# Designing a minibinder against a PaaI family thioesterase

The target is a PaaI family thioesterase from unclassified Chloroflexota.

Target sequence: MRPHGGRIAALRHPRSHPTHADEGTCTFVLPASSWLASPAPVLYGGAIAMLADGALSCAVMTINSAGSSFAPLDLKVNYLRPVLPDGGLLTARATLVHRGRSMAVATAEITNEDGKRVALASSSNMLLPGRPWSDLAGDRELPPPT

Starting binder sequence: DKFIFIVEVTFPSDSEEVYKFLMRIVLKGFSESPDSKESLEKNLKKALKKVREFAKENGLSDEIKEKLIQIVQFVFQFVKAMLQ

A model of the two together, with the target as the first chain:
Amino acid sequence: MRPHGGRIAALRHPRSHPTHADEGTCTFVLPASSWLASPAPVLYGGAIAMLADGALSCAVMTINSAGSSFAPLDLKVNYLRPVLPDGGLLTARATLVHRGRSMAVATAEITNEDGKRVALASSSNMLLPGRPWSDLAGDRELPPPT
Amino acid sequence: DKFIFIVEVTFPSDSEEVYKFLMRIVLKGFSESPDSKESLEKNLKKALKKVREFAKENGLSDEIKEKLIQIVQFVFQFVKAMLQ
């Protein structure tokens, strides 16, 4: 089987009316693949934490200044239910719950295909307006925030 | 044999309009292909081109366009990290 390229699809402005400027959201969906699993055989907690961190970081990007960086200060994950590597879809929904001048806090809920909560997460992030990622790295490539 | 990754992003707004984007990344042969990482780099370039075309066609502000570019770059790095 030859690889196919990834695709991007964008929804053009569905009509909804948020009541708060700090309701940036990001939802990540990926399968519970066996290569994320330990021999025991459940998904590694680190894989779930990485999924949560990705969604949380993306939510922060919705409210940060364009082109600006941010520095995650923490990541907390509460693991509530084991995840079997059965290929079932995991959904991480992250929402901004606080935005100050220099700091943003996001929370995420991770659910399985049955809608059961498998983890909760949160992160605090220092916003660095006017500081692009390139300024933090010099000429080096930075990994994504964790 | 397929890796499907879906991202939906909603930007906050002070207006009654909300910007929402859906991104779907499909990698075939991921579990058995030695060049899945190289495929991601090519797909990032295609995705960024599509974001710029979408922004132009829909008259998106430079602010939203740049945020979308930043998010697409982040998502591809996230997928790349997950594949290691």

All the structures and binding effects described here are computed predictions, and none is a laboratory measurement.

## 1. D14H+F78G

In the starting binder, our first parent sequence, loop residue D14 grazes target A21, while F78 in helix 2 rests against target F28, M50, L51 and G54. What happens with D14H+F78G?

The variant ranks far worse and is dropped. It cannot be placed reliably on the target. Glycine probably empties a hydrophobic contact and weakens the helix, although D14H may contribute.

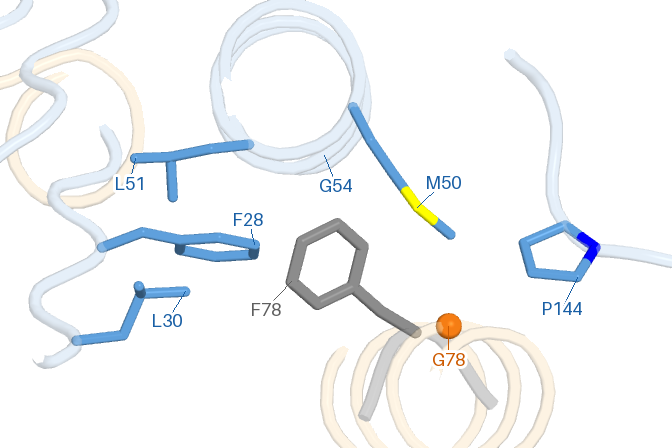
F78G laid onto the parent's pose, with the old side chain gray, the new residue orange and target residues, including F28, M50, L51 and G54, blue. Each close-up shows one of several predicted models, with close polar atoms joined by dashes; the discussion ignores those that don't recur across predictions.

## 2. F5L+I6V

In binder strand 1, F5 lies against target F28 and L30, and I6 shares a backbone hydrogen bond with target V29. What does trimming both with F5L+I6V do?

It is predicted to improve binding, and this variant becomes the parent sequence. L5 and V6 keep the same partners, while binder F3 loses target P31 and binder I71 loses target C58. These contacts do not explain the gain, and neither substitution can be credited alone.

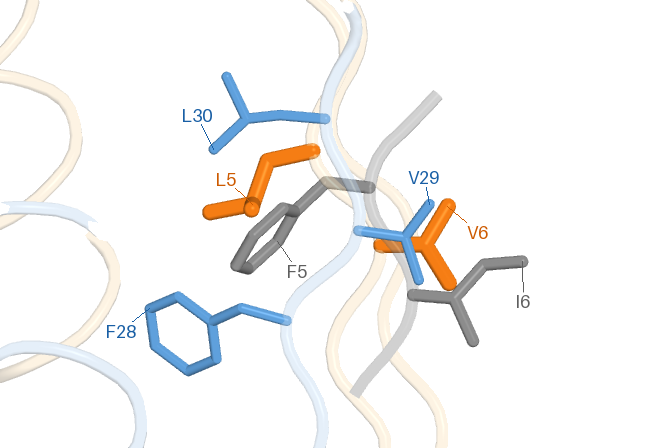
F5L+I6V beside target F28, V29 and L30.

## 3. V7S+V9Q

Further along that strand, V7 presses on target F28, and V9 brushes target T25, C26 and T62. How does the polar pair V7S+V9Q fare?

It is a far poorer predicted binder, with no dependable binding arrangement, so both valines stay. Valine favors strands and buries well, so the pair may cost both strand stability and hydrophobic packing.

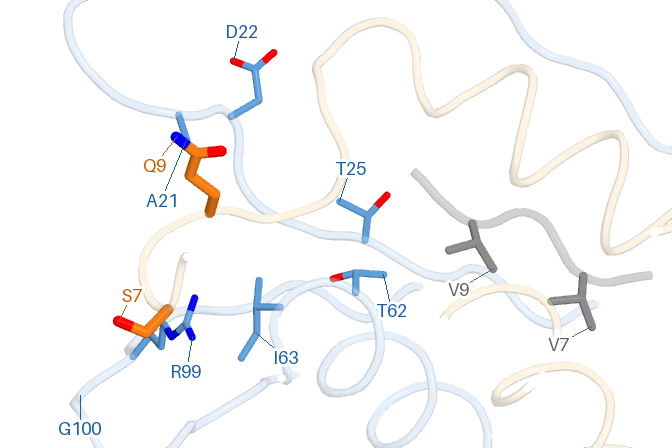
V7S+V9Q laid onto the parent's pose, with target residues including T25, T62 and I63.

## 4. V26I

V26, in binder strand 2, lightly contacts target P3, H4 and G5. Does the extra carbon of V26I matter?

The ranking hardly moves, and the parent sequence stays. I26 skims target G5, G6 and R7, apparently trading one marginal contact for another.

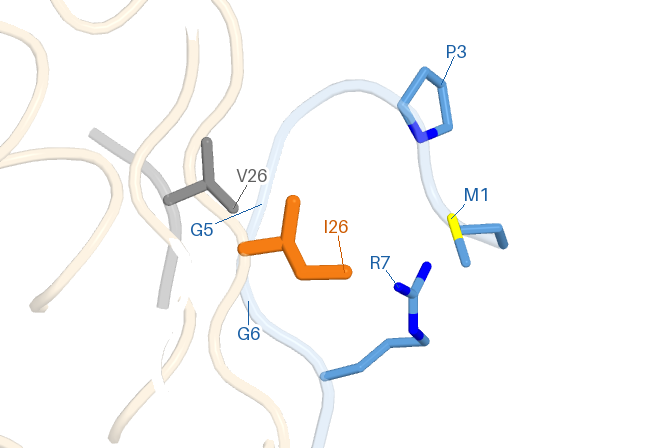
V26I near target P3, G5, G6 and R7.

## 5. P12R+E17F

Binder loop residue P12 nestles against target E23, G24, T62 and I63, and E17 in strand 2 forms a salt bridge with target R12. What should we expect from P12R+E17F?

Predicted binding is about the same, and neither substitution is kept. The new arginine only grazes target H20, A21 and E23, and F17 finds no lasting partner. The proline's packing and the salt bridge therefore seem dispensable, at least in this combination.

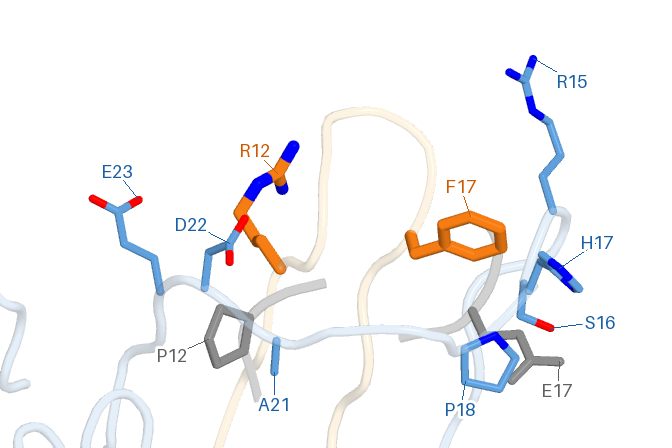
P12R+E17F with target residues including R15, A21, D22 and E23.

## 6. F21P+V26S

In binder strand 2, F21 just reaches target A9, and V26 sits at the edge of target P3, H4 and G5. Where does F21P+V26S rank?

It ranks worse and is set aside. P21 brushes target R12 and H13, and S26 target G6. Binder L5 loses target L30, while binder E63 gains target A66. Proline lacks the backbone NH used in strand pairing, making it a plausible cause, but serine also favors strands less than valine does.

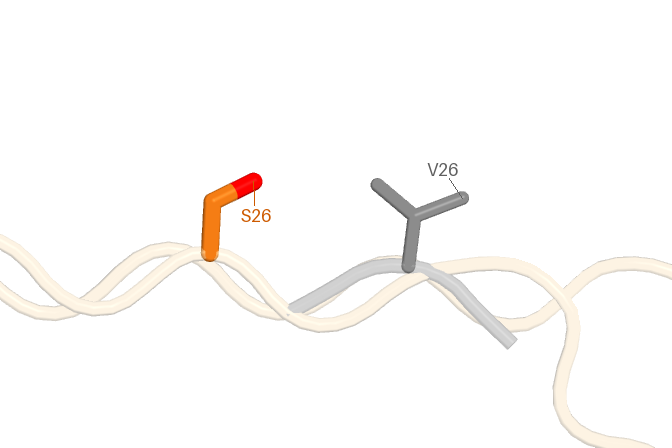
V26S, with the old binder laid onto the new pose and no target residue near enough to draw.

## 7. P12A+I25Q

Binder P12 sits against target E23, G24, T62 and I63, whereas I25 in strand 2 only grazes target G5. What follows from P12A+I25Q?

The modelled interface deteriorates sharply, and the parent sequence stands. The binder shifts, A12 merely skims target D22, Q25 has no stable contact, and binder T10 loses a hydrogen bond to target T25. Since P12 was replaceable in variant 5, suspicion falls on I25Q, which may disturb the binder's own packing, although alanine need not behave like arginine.

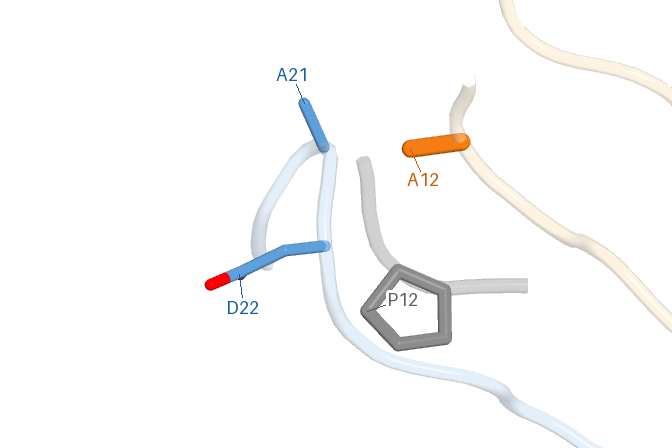
P12A near target A21 and D22, with the old binder laid onto the new pose.

## 8. F78W

Back in binder helix 2, F78 meets target F28, M50, L51 and G54. How does this patch respond to the larger ring of F78W?

The substitution is predicted to boost binding and joins the parent sequence. W78 lies against target F28, M50 and G54, though no longer L51, and donates a hydrogen bond to the M50 backbone. Elsewhere, binder V18 gains target R15 and binder L5 loses target L30. Tryptophan probably suits the site because it combines a broad hydrophobic face with an NH that phenylalanine lacks.

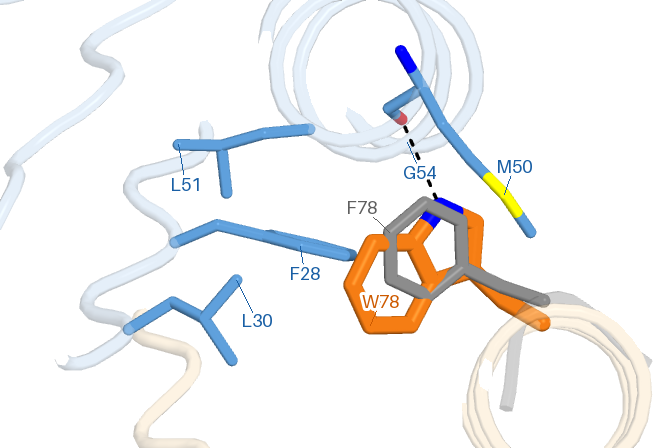
F78W among target F28, L30, M50, L51 and G54.

## 9. D14E

Binder loop residue D14 makes glancing contact with target R15 and A21. What does the longer acid of D14E do?

The variant ranks about level and is not adopted. E14 holds no consistent contact, and the contacts of binder F3 with target L30 and binder V18 with target R15 lapse. This side chain seems to contribute little.

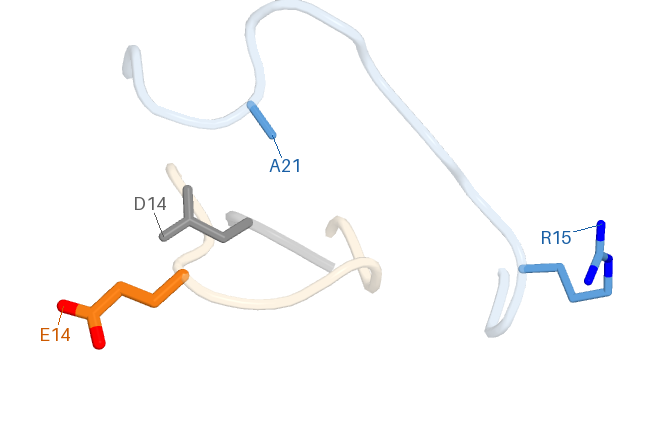
D14E near target R15 and A21.

## 10. Q77A

Q77 neighbors W78 in binder helix 2 but has no regular target partner. Does Q77A make a difference?

Predicted binding is essentially unchanged, so Q77 stays. Alanine has no partner either. Consecutive helix residues point in different directions, which likely explains how an indifferent position can adjoin an important one.

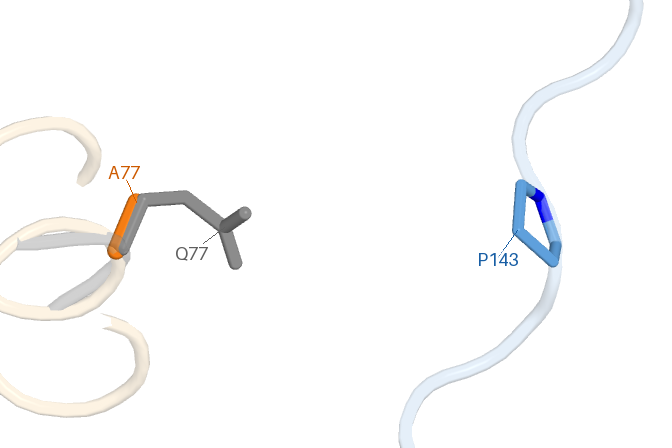
Q77A with target P143.

## 11. I4E+Q73K

I4 in binder strand 1 leans on target P31, while Q73 in helix 2 has no persistent contact. What comes of adding charges with I4E+Q73K?

The result is a comparable predicted binder, and the parent sequence is retained. E4 grazes target V29, L30 and P31, and K73 stays unengaged. Binder L5 regains target L30, while binder N43 and V51 lose target G5 and I8, respectively. Both substituted sites may be exposed enough to carry a charge.

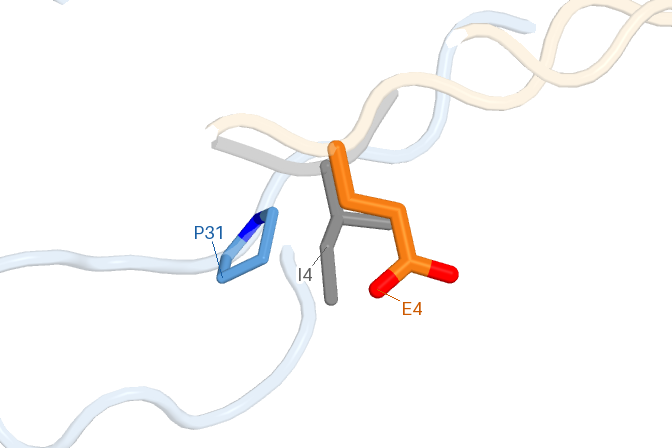
I4E beside target P31.

## 12. I71A+L83A

Along binder helix 2, I71 contacts target M61 and L83 contacts target W35. What happens when I71A+L83A shortens both?

The pair is predicted to impair binding severely and is discarded. A71 scarcely reaches target M61, and A83 has no lasting contact. Binder F3 moves from target L30 and W35 to P31, S33 and S34, and binder I4 loses target P31. Alanine suits helices, so lost hydrophobic bulk is the likelier cause, though we cannot divide it between the two positions.

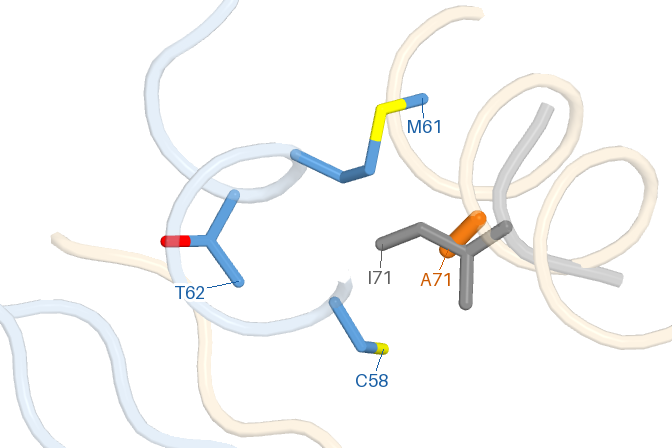
I71A with target C58, M61 and T62.

## 13. Q73K

Binder Q73, with no steady partner on the target, has so far changed only alongside I4. What does Q73K do alone?

It ranks about the same and is not carried forward. K73 brushes target G138, and binder K28 loses target H4. As in variant 11, this helix position appears peripheral.

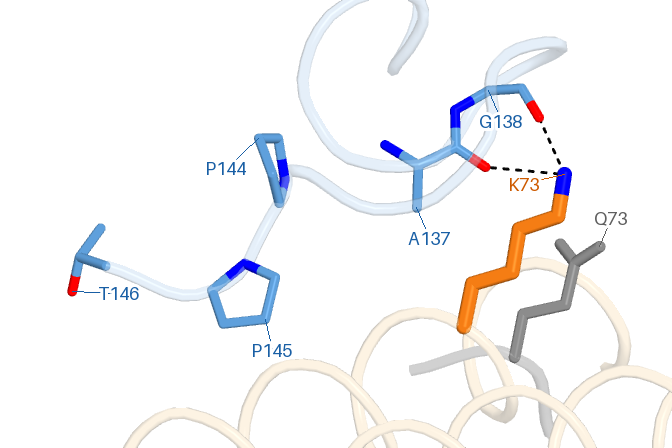
Q73K with target residues including A137, G138 and P144.

## 14. K20R+F30T

K20 in binder strand 2 hydrogen-bonds backbone to backbone with target L11 and lies against target H13. Binder loop residue F30 has no stable contact in the parent sequence. How does K20R+F30T compare?

The modelled interface is about as good, and neither substitution is kept. R20 retains target H13 without the L11 bond, and T30 grazes target W35. One long, positive side chain can apparently stand in for the other.

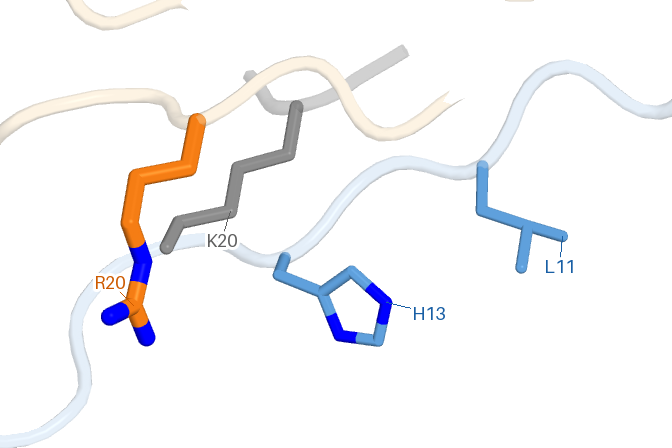
K20R beside target L11 and H13.

## 15. K20R+A47T

Binder K20 again starts out engaging target L11 and H13, and A47 in helix 1 lightly touches target I8. What about K20R+A47T?

Predicted binding holds level, leaving the parent sequence in place. This time R20 keeps both contacts, so arginine itself need not break the backbone bond. T47 skims target G6, and binder W78 gains target L51. Position 47 seems to have room for a slightly larger residue.

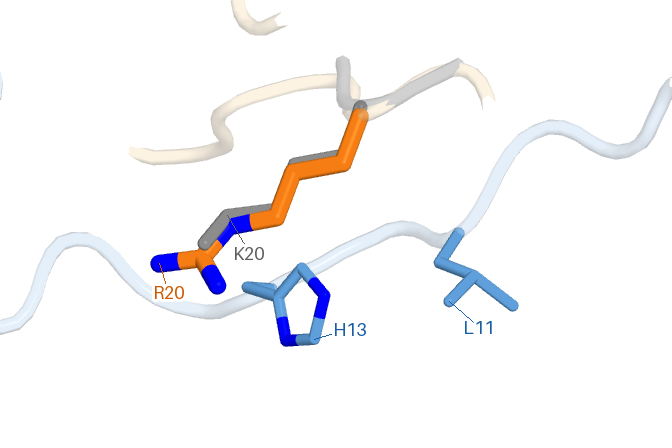
K20R in this variant, with target L11 and H13.

## 16. L48Q+E63P

L48 in binder helix 1 makes no sustained target contact, and E63 in helix 2 only brushes target A66. Does L48Q+E63P affect the interface?

It is predicted to diminish binding and is dropped. Neither new residue engages the target. Binder Q70 loses its hydrogen bond and packing with target G67, and binder M82 loses target W35. The effect is plausibly indirect: proline may distort helix 2, or glutamine may weaken the binder's core.

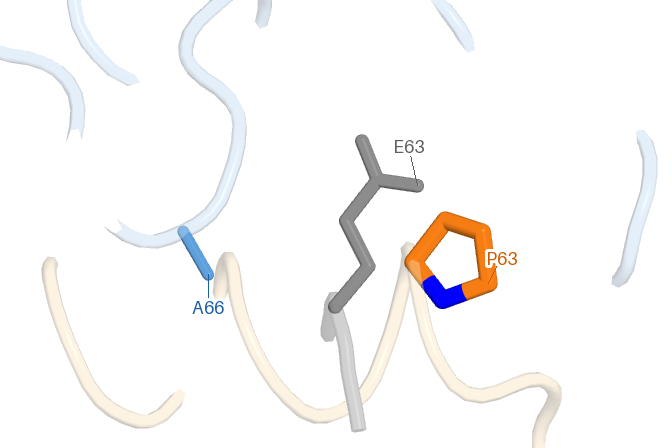
E63P near target A66.

## 17. A81N

A81, about a turn beyond W78 in binder helix 2, just reaches target M50. What does the polar amide of A81N bring?

The ranking is much the same, and alanine stays. N81 still only grazes target M50. Binder L5 and W78 gain target L30 and L51, while binder K28 and V51 lose target H4 and I8. The position probably lies at the rim of the hydrophobic patch.

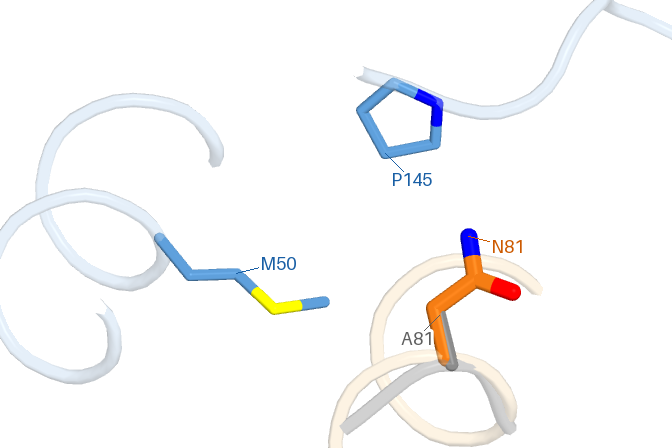
A81N with target M50 and P145.

## 18. L22T

L22 in binder strand 2 pairs through its backbone with target A9. How much does its side chain matter, as tested by L22T?

The variant is a similar predicted binder and is not adopted. T22 loosely contacts target R7, I8 and A9. Binder K20 and R24 lose their backbone bonds to target L11 and R7, and binder K28 loses target H4. The contacts do not explain why these losses cost so little.

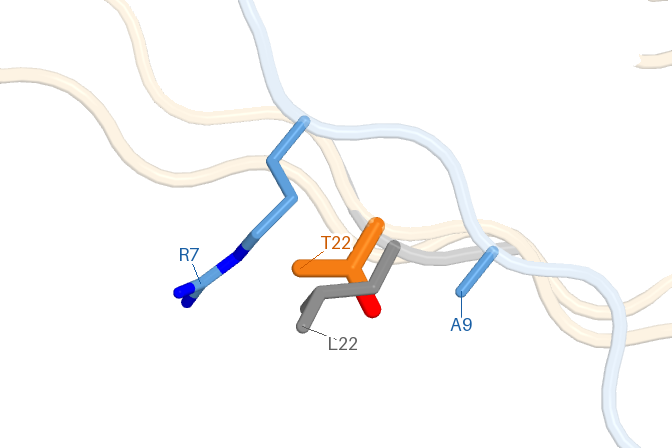
L22T beside target R7 and A9.

## 19. S39Q

S39 in binder helix 1 rests against target P3. What results from lengthening it with S39Q?

Predicted binding barely changes, and serine stays. Q39 has no settled partner, binder S15 loses its hydrogen bond to target R15, and binder K28 loses target H4. Contacts with the target's first few residues appear to count for little.

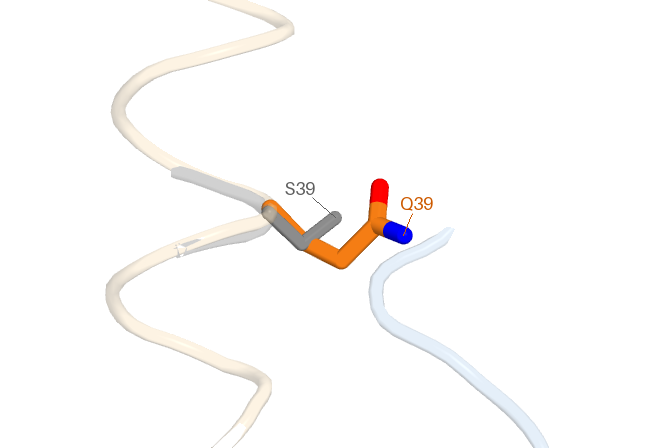
S39Q, with the old binder laid onto the new pose and no target residue within drawing range.

## What this target wants

The best design overall is variant 8, which carries F5L+I6V+F78W, ranks better than the start and has a confidently predicted interface.

Final binder sequence: DKFILVVEVTFPSDSEEVYKFLMRIVLKGFSESPDSKESLEKNLKKALKKVREFAKENGLSDEIKEKLIQIVQFVFQWVKAMLQ

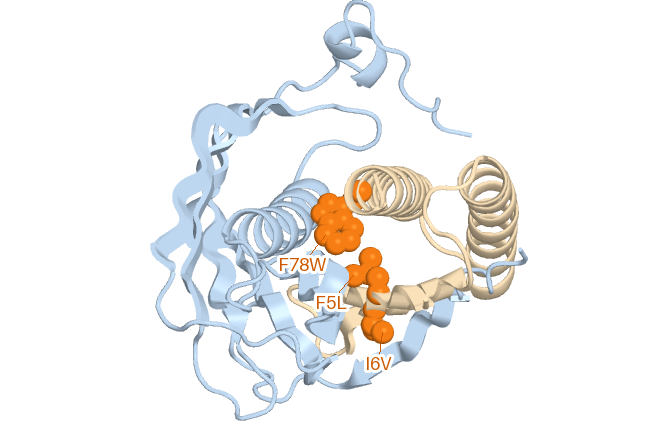
The whole final complex, with the target pale blue, the binder pale orange and the side chains of F5L+I6V+F78W as orange spheres.

The predictions favor two binder strands that pair with target strands. V6, E8 and T10 bond to the backbone of target V29, T27 and T25, while V18, K20, L22 and R24 pair with target H13, L11, A9 and R7, a pairing that tolerates some loosening. Strand 1 does best with compact hydrophobic residues at 5, 6, 7 and 9, with L5 and V7 covering target F28.

They also favor a bulky hydrophobic face on helix 2. Binder I71 and F74 meet the region around target M61, and binder M82 and L83 reach target W35. The clearest single preference is tryptophan at 78, which both covers the patch at target F28, M50 and G54 and donates a hydrogen bond. Polar binder residues K67 and Q70 bond to the target backbone between T62 and S68.

Binder positions 14, 20, 39, 73, 77 and 81 each accept a substitution without predicted gain. The warnings all come from paired substitutions, so they are less certain for any one position. The predictions disfavor shrinking the hydrophobic side chains at 71, 78 and 83, making 7, 9, 25 or 48 polar, and placing proline in the strand at 21 or the helix at 63.